Side-chain changes in a minibinder for MraZ

The target was the transcriptional regulator MraZ from the Microgenomates group: MSRTGSPTAFIGRYYHALEQKGRLSIPALFRPAFGPTAVITRGLDGCLFLLPLKVWDQLVQTTSRLPLTQKRARAWVRLLANHASLVSFDRLGRIQLPDYLRETARLRKQVTIVGSLDRLEIWDATRYRDYLRETEAQAETIAESLTEVHES

The starting minibinder was: GEEEEIKLFKKALELVMFLFKIRGFLGDDNFRFYAQSVEDGNINTPKFKRLFEKVRKALGMTKKELKAVNQLMLDVLDGLLKMMQ

Backbone model:
Amino acid sequence: MSRTGSPTAFIGRYYHALEQKGRLSIPALFRPAFGPTAVITRGLDGCLFLLPLKVWDQLVQTTSRLPLTQKRARAWVRLLANHASLVSFDRLGRIQLPDYLRETARLRKQVTIVGSLDRLEIWDATRYRDYLRETEAQAETIAESLTEVHES
Amino acid sequence: GEEEEIKLFKKALELVMFLFKIRGFLGDDNFRFYAQSVEDGNINTPKFKRLFEKVRKALGMTKKELKAVNQLMLDVLDGLLKMMQ
């Protein structure tokens, strides 16, 4: 599978367990996309986002293109710093999840890592299963859904 | 409090994802015009209306939905000011 002129997409669903001190192994196929350092943040819907530093920089730079005062730009950076952390991969391809982020995502022993095209999402395995069940139920009730793109 | 800051962060994260796409469709100069127009409430100019429709169609949104994204921008900008007080 090659992508001429395009970055590698994060795809798939992977089942892992939290290790001692909140370490989590990241699938080896994704590690080149991250390099030695990544950003972990609070995500949407109760997960965590694991972002390549390049992707994070693009998101942060979005505010520099808004008509913001320097005061608002500083507040934006402070807001981000309170809810995101840099993490480094060890020799075994593991990252250490900060305690406050493990708590906010209510991660237990079993974790599901989900590819979401430009990022990885880190979910408690049970909560992810519940999320999928609820999403499938809503899709059947409402009609058309984007049924297959992210459930590989 | 911390709960309010977490809510603001989630709004900001959602907004930045939308803004990244909008900037991609419009380019830097038109994006600055678009964002400034939303912030100032100058949304009835012919140029803004053209850009709004371009973005709306590109994102596959209704007018109501894109207006909600523009309102999210205003909410986040206001929240950032309150955070500094």

All structures and changes in binding described here were computed by a model, not measured.

The first mutant, E39D, left predicted affinity about where it was in the starting design, which remained the reference, the best design so far. Glu39, on the binder's second helix, formed a salt bridge with the target's Arg72. Aspartate carries the same charge on a shorter side chain, and it still reached that partner.

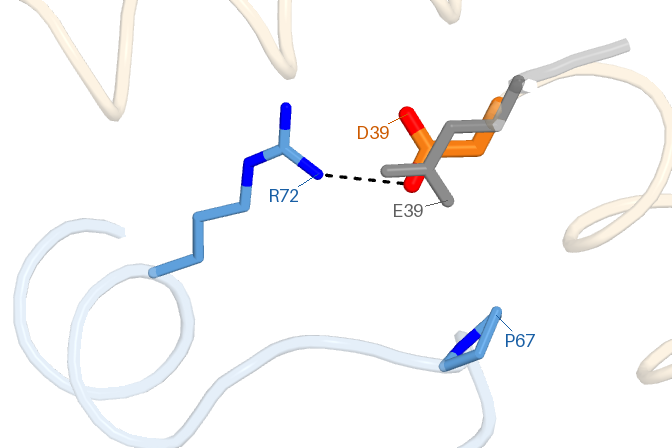
E39D beside the target's Pro67 and Arg72, with the old side chain in gray, the new one in orange and target residues in blue. Only one of the repeated predictions is pictured each time, with dashes for its possible hydrogen bonds; only those that persist from model to model count as bonds in the text.

D28W was neither a better nor a poorer predicted binder. On the second helix, Asp28 gave up a salt bridge with the target's Arg65, and the tryptophan lay against that arginine and Thr62 instead. The binder's Arg23 also no longer sat near the like charge of Arg65, so gains and losses may have cancelled out.

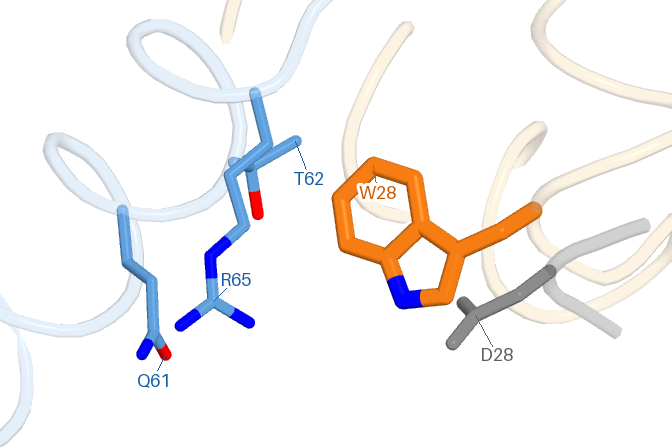
D28W with the target's Gln61, Thr62 and Arg65.

With L19P, predicted affinity fell sharply. Leu19, on the binder's first helix, had rested against the target's Leu66, whereas the mutant could not be placed reliably on the target. Proline lacks the backbone NH that a helix needs for hydrogen bonding, so it probably disturbed the helix as well as removing a hydrophobic contact.

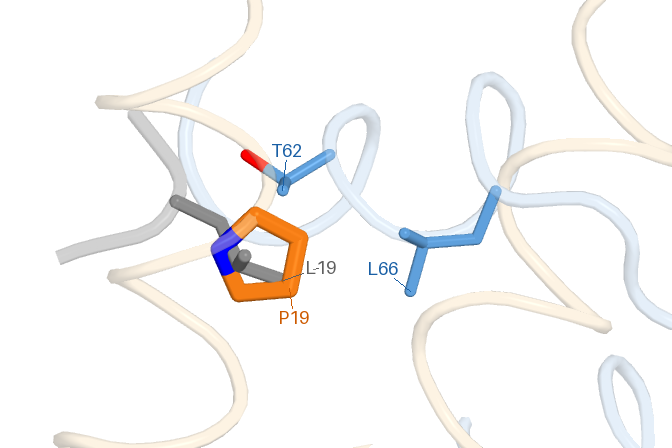
L19P laid onto the reference's pose, near the target's Thr62 and Leu66.

L13Y was a far poorer predicted binder. In the reference, Leu13 of the first helix nestled against the target's Leu44 and Phe49. The tyrosine version had no dependable binding arrangement, perhaps because a large ring tipped with a hydroxyl did not fit this nonpolar patch.

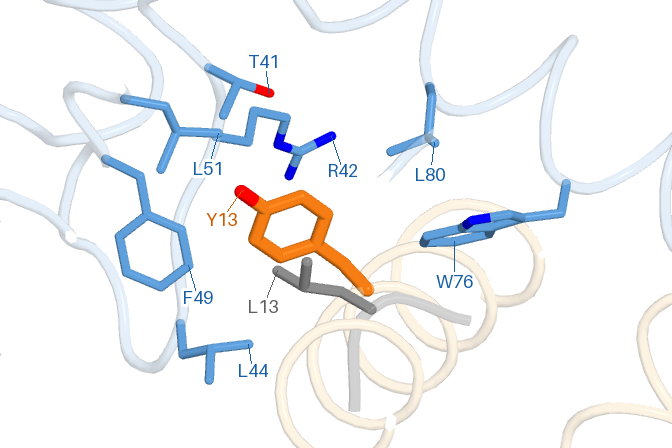
L13Y among target residues including Leu44, Phe49, Trp76 and Leu80.

L8S was predicted to destabilize the complex severely. Leu8, earlier on the same helix, had touched the target's Leu79, and with serine there the binder's position became uncertain. A small polar side chain covers little of a leucine and is less favorable in a helix, and either effect could have contributed.

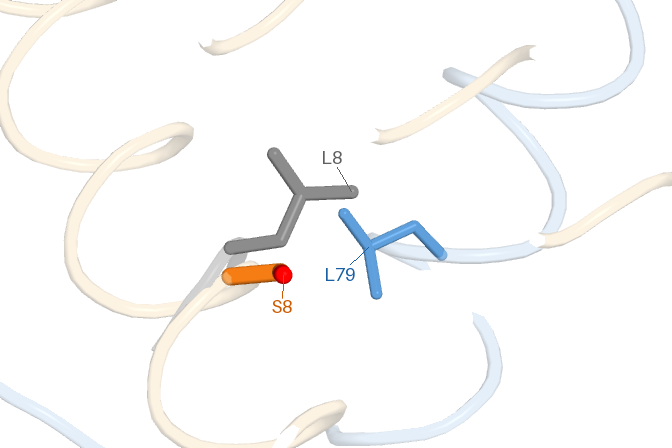
L8S next to the target's Leu79.

Predicted affinity rose with K10E, which became the new reference. The binder's Lys10 had only grazed the target's Gly43 and Leu44, while Glu10 leaned on the target's Arg42 and formed a salt bridge with it. Turning a positive charge into a negative one beside an arginine was the likely benefit. Elsewhere, the binder's Leu15 and Val76 gained contact with the target's Trp76, while its Glu5 and Met83 lost some packing.

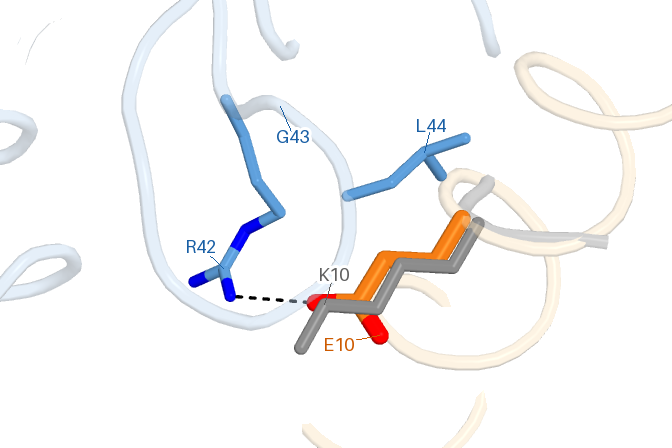
K10E alongside the target's Arg42, Gly43 and Leu44.

E10D had no clear effect on predicted affinity, so Glu10 stayed. The shorter aspartate lost the packing against the target's Arg42 but kept the salt bridge. This suggested that charge mattered more than length at this position.

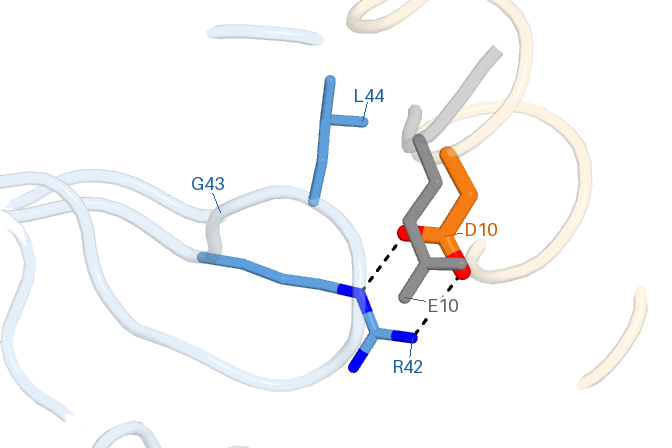
E10D with the target's Arg42, Gly43 and Leu44.

Q36R was expected to leave affinity essentially unchanged. Gln36, on the binder's second helix, lay against Pro67 in a target loop, and arginine did the same. Both side chains have a nonpolar stem that can meet a proline ring, and the added charge found no partner on the target.

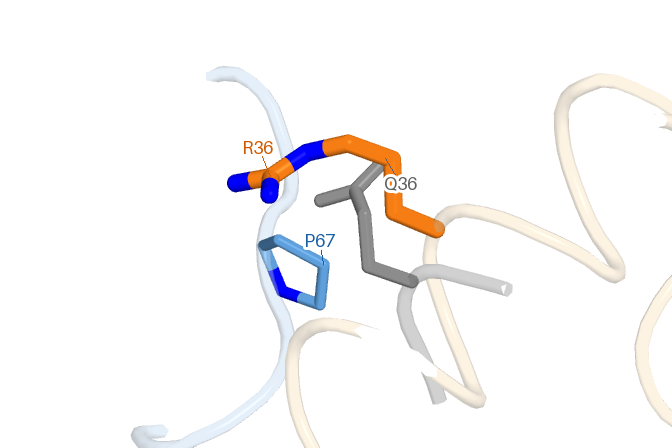
Q36R beside the target's Pro67.

L80W was expected to reduce affinity. Leu80, on the binder's fourth helix, had contacted the target's Ala75 and Trp76. Tryptophan kept Ala75 and hydrogen-bonded to its backbone, but traded Trp76 for the target's Leu79. The binder's Glu5 and Leu8 lost their own contacts with Leu79, and Glu5 lost a hydrogen bond to the target's His83. The bulky ring may have displaced that end of the first helix, at a cost that new contacts farther along did not repay.

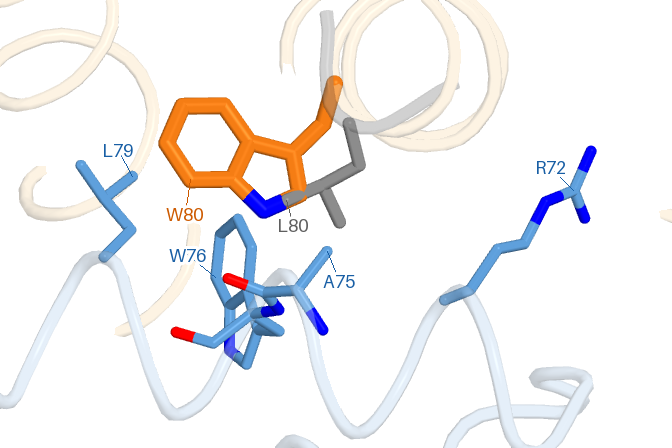
L80W with the target's Arg72, Ala75, Trp76 and Leu79.

L15V was a far better predicted binder and joined K10E in the reference. Leucine and valine at this first-helix position both touched the target's Trp76, so the residue's own contacts did not explain the gain. Nearby, the binder's Ala12 gained a backbone hydrogen bond to Trp76, and its Leu13 and Val16 reached the target's Leu80 and Thr62, respectively. The binder's Arg32 also ceased to sit near the target's like-charged Arg65, although its Glu5 lost a hydrogen bond to the target's Asn82. The smaller side chain may have let the helix settle more snugly.

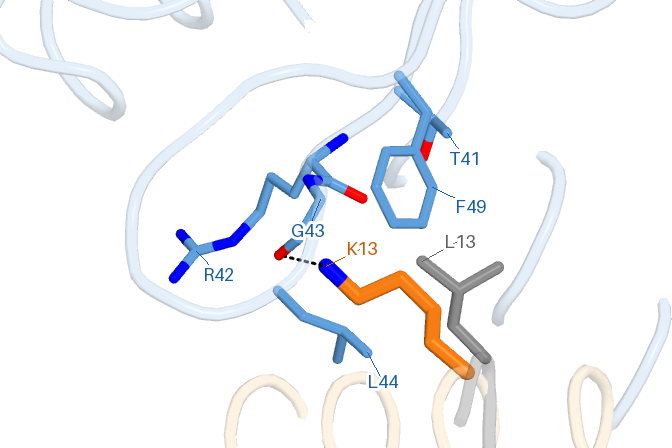
L13K with the target's Thr41, Arg42, Gly43, Leu44 and Phe49.

One mutant belonged just before L15V in the order of testing: L13K/R32E, whose predicted affinity fell steeply against the K10E reference. The binder's Leu13 had contacted the target's Gly43, Leu44 and Phe49, and its Arg32 had sat near the target's Arg65. No trustworthy complex emerged for the mutant. Burying lysine in a nonpolar patch seemed a likelier cause than removing a repulsion, but the two mutations were not separated. Neither was kept, and the series continued from K10E/L15V.

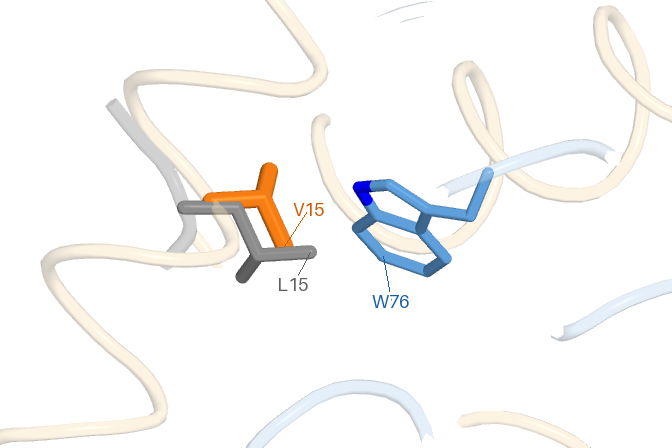
L15V next to the target's Trp76.

L13R was predicted to destabilize the complex greatly. The binder's Leu13 now lay against the target's Gly43, Leu44, Phe49 and Leu80, and with arginine the binding geometry was no longer well defined. Tyrosine, lysine and arginine are all longer and more polar than leucine, so the results pointed to a site that suited a compact hydrophobic residue.

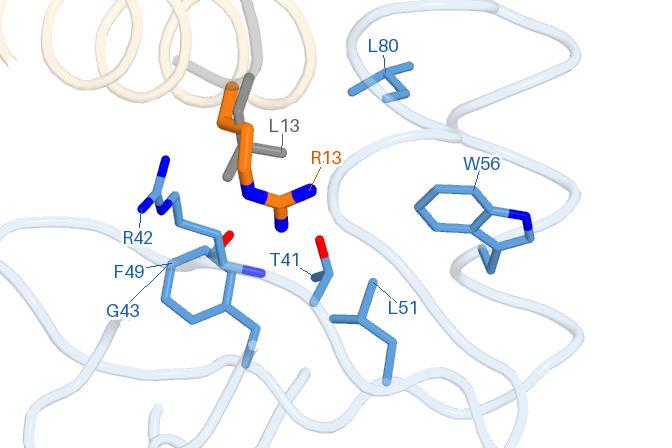
L13R among target residues including Gly43, Phe49, Leu51 and Leu80.

F20V was expected to enhance affinity and was carried forward. Like Phe20 before it, Val20 on the first helix met the target's Gln58, Leu59 and Thr62. The binder's Phe31 gained contact with Thr62, while its Val16 and Met17 lost the target's Trp76 and Leu59, respectively. These shifts offered no clear explanation, though valine may have fitted against the target helix with less crowding.

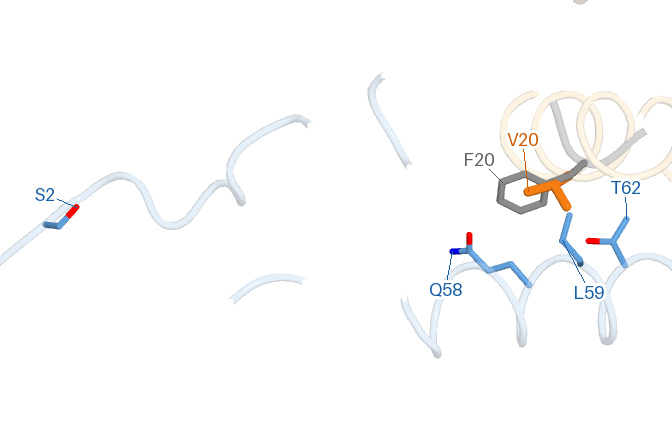
F20V with the target's Gln58, Leu59 and Thr62.

M73Y/L81D was predicted to stabilize the complex, and both fourth-helix mutations entered the reference. Met73 had scarcely reached the target's Leu66, whereas Tyr73 rested against both Leu66 and Trp76 of the target. Leu81 had no consistent partner, whereas Asp81 formed a salt bridge with the target's Arg72. Either the broader aromatic contact or the charge pair could have helped, since neither was tested alone.

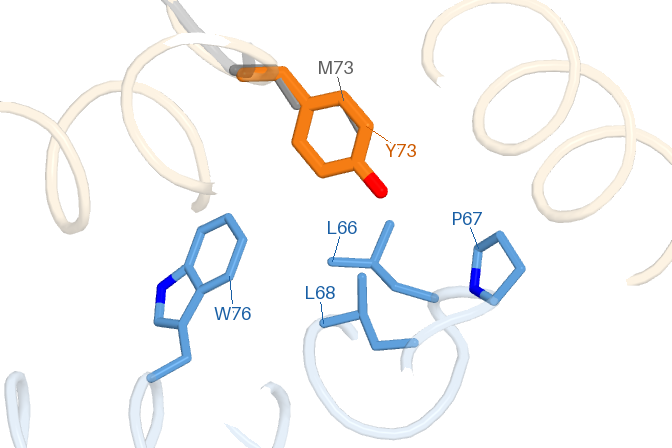
M73Y near the target's Leu66, Pro67, Leu68 and Trp76.

Predicted affinity held steady with L80M, and the binder kept Leu80. Methionine preserved leucine's contacts with the target's Ala75 and Trp76 and added Arg72. Unlike tryptophan, this slim, flexible side chain seemed to fit the available space.

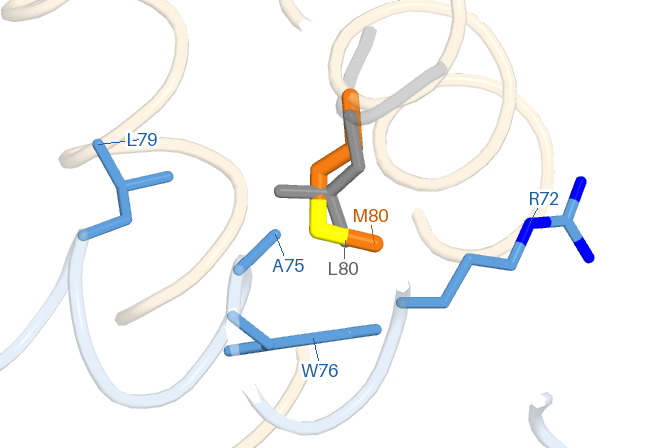
L80M with the target's Arg72, Ala75, Trp76 and Leu79.

I6L was about as good a predicted binder as the reference and was not retained. Ile6, near the start of the first helix, touched the target's Arg42, and leucine touched both that residue and the target's His83. The two side chains match in size and hydrophobic character, and the extra contact apparently counted for little.

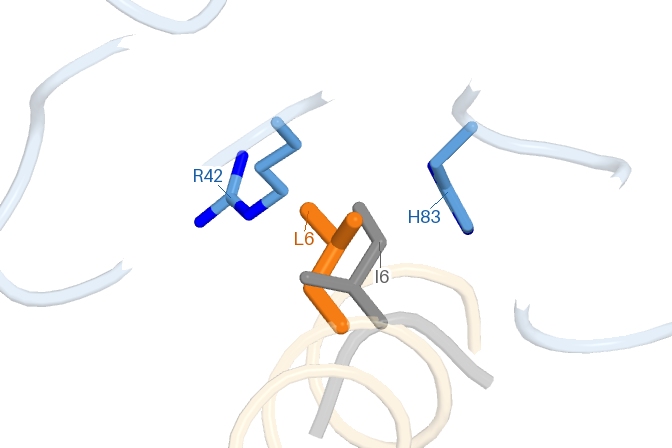
I6L beside the target's Arg42 and His83.

F9H/V16L was predicted neither to stabilize nor to destabilize the complex appreciably, leaving the reference as it was. The binder's His9 kept the contacts of Phe9 with the target's Arg42, Leu79, Leu80 and His83, plausibly because it also offered a flat ring. Its Leu16 kept the contacts of Val16 with the target's Leu59 and Thr62 and added Thr63 and Trp76, while the binder's Leu77 lost Trp76. Both mutations may have been neutral, or one may have offset the other.

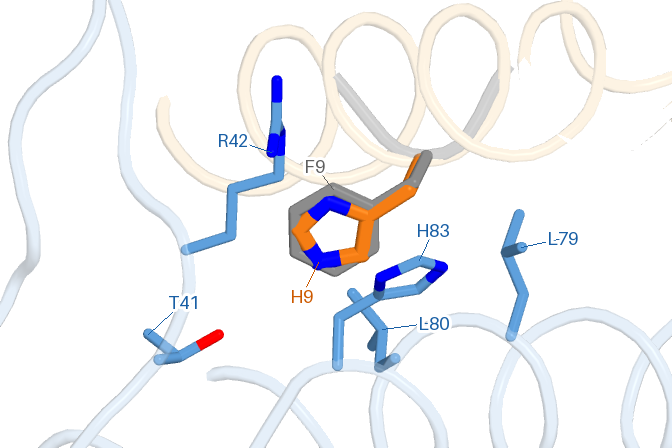
F9H among the target's Thr41, Arg42, Leu79, Leu80 and His83.

The best design overall was K10E/L15V/F20V/M73Y/L81D, a far better predicted binder than the start: GEEEEIKLFEKALEVVMFLVKIRGFLGDDNFRFYAQSVEDGNINTPKFKRLFEKVRKALGMTKKELKAVNQLYLDVLDGLDKMMQ

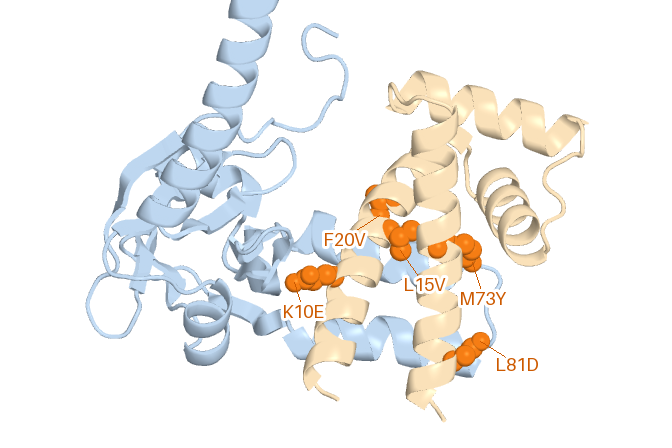
The whole final complex, with the target in pale blue, the binder in pale orange and side chains that differ from the start as orange spheres.

Against MraZ, the predictions favored an unbroken first helix with a hydrophobic face. The binder's Leu8 covered the target's Leu79, its Leu13 met the patch around the target's Leu44 and Phe49, and its Leu19 lay on the target's Leu66. Valine was favored over the larger original residues at binder positions 15 and 20. On the fourth helix, position 80 suited leucine or methionine, facing the target's Ala75 and Trp76.

Around that core, the predictions favored an acidic residue at binder position 10 for the target's Arg42 and, taken together, Tyr73 against the target's Leu66 and Trp76 and Asp81 beside its Arg72. Binder positions 6, 28, 36 and 39 tolerated the substitutions tried. The changes to avoid, as modelled, were proline at position 19, a small polar residue at 8, a bulky polar or positively charged residue at 13, and tryptophan at 80.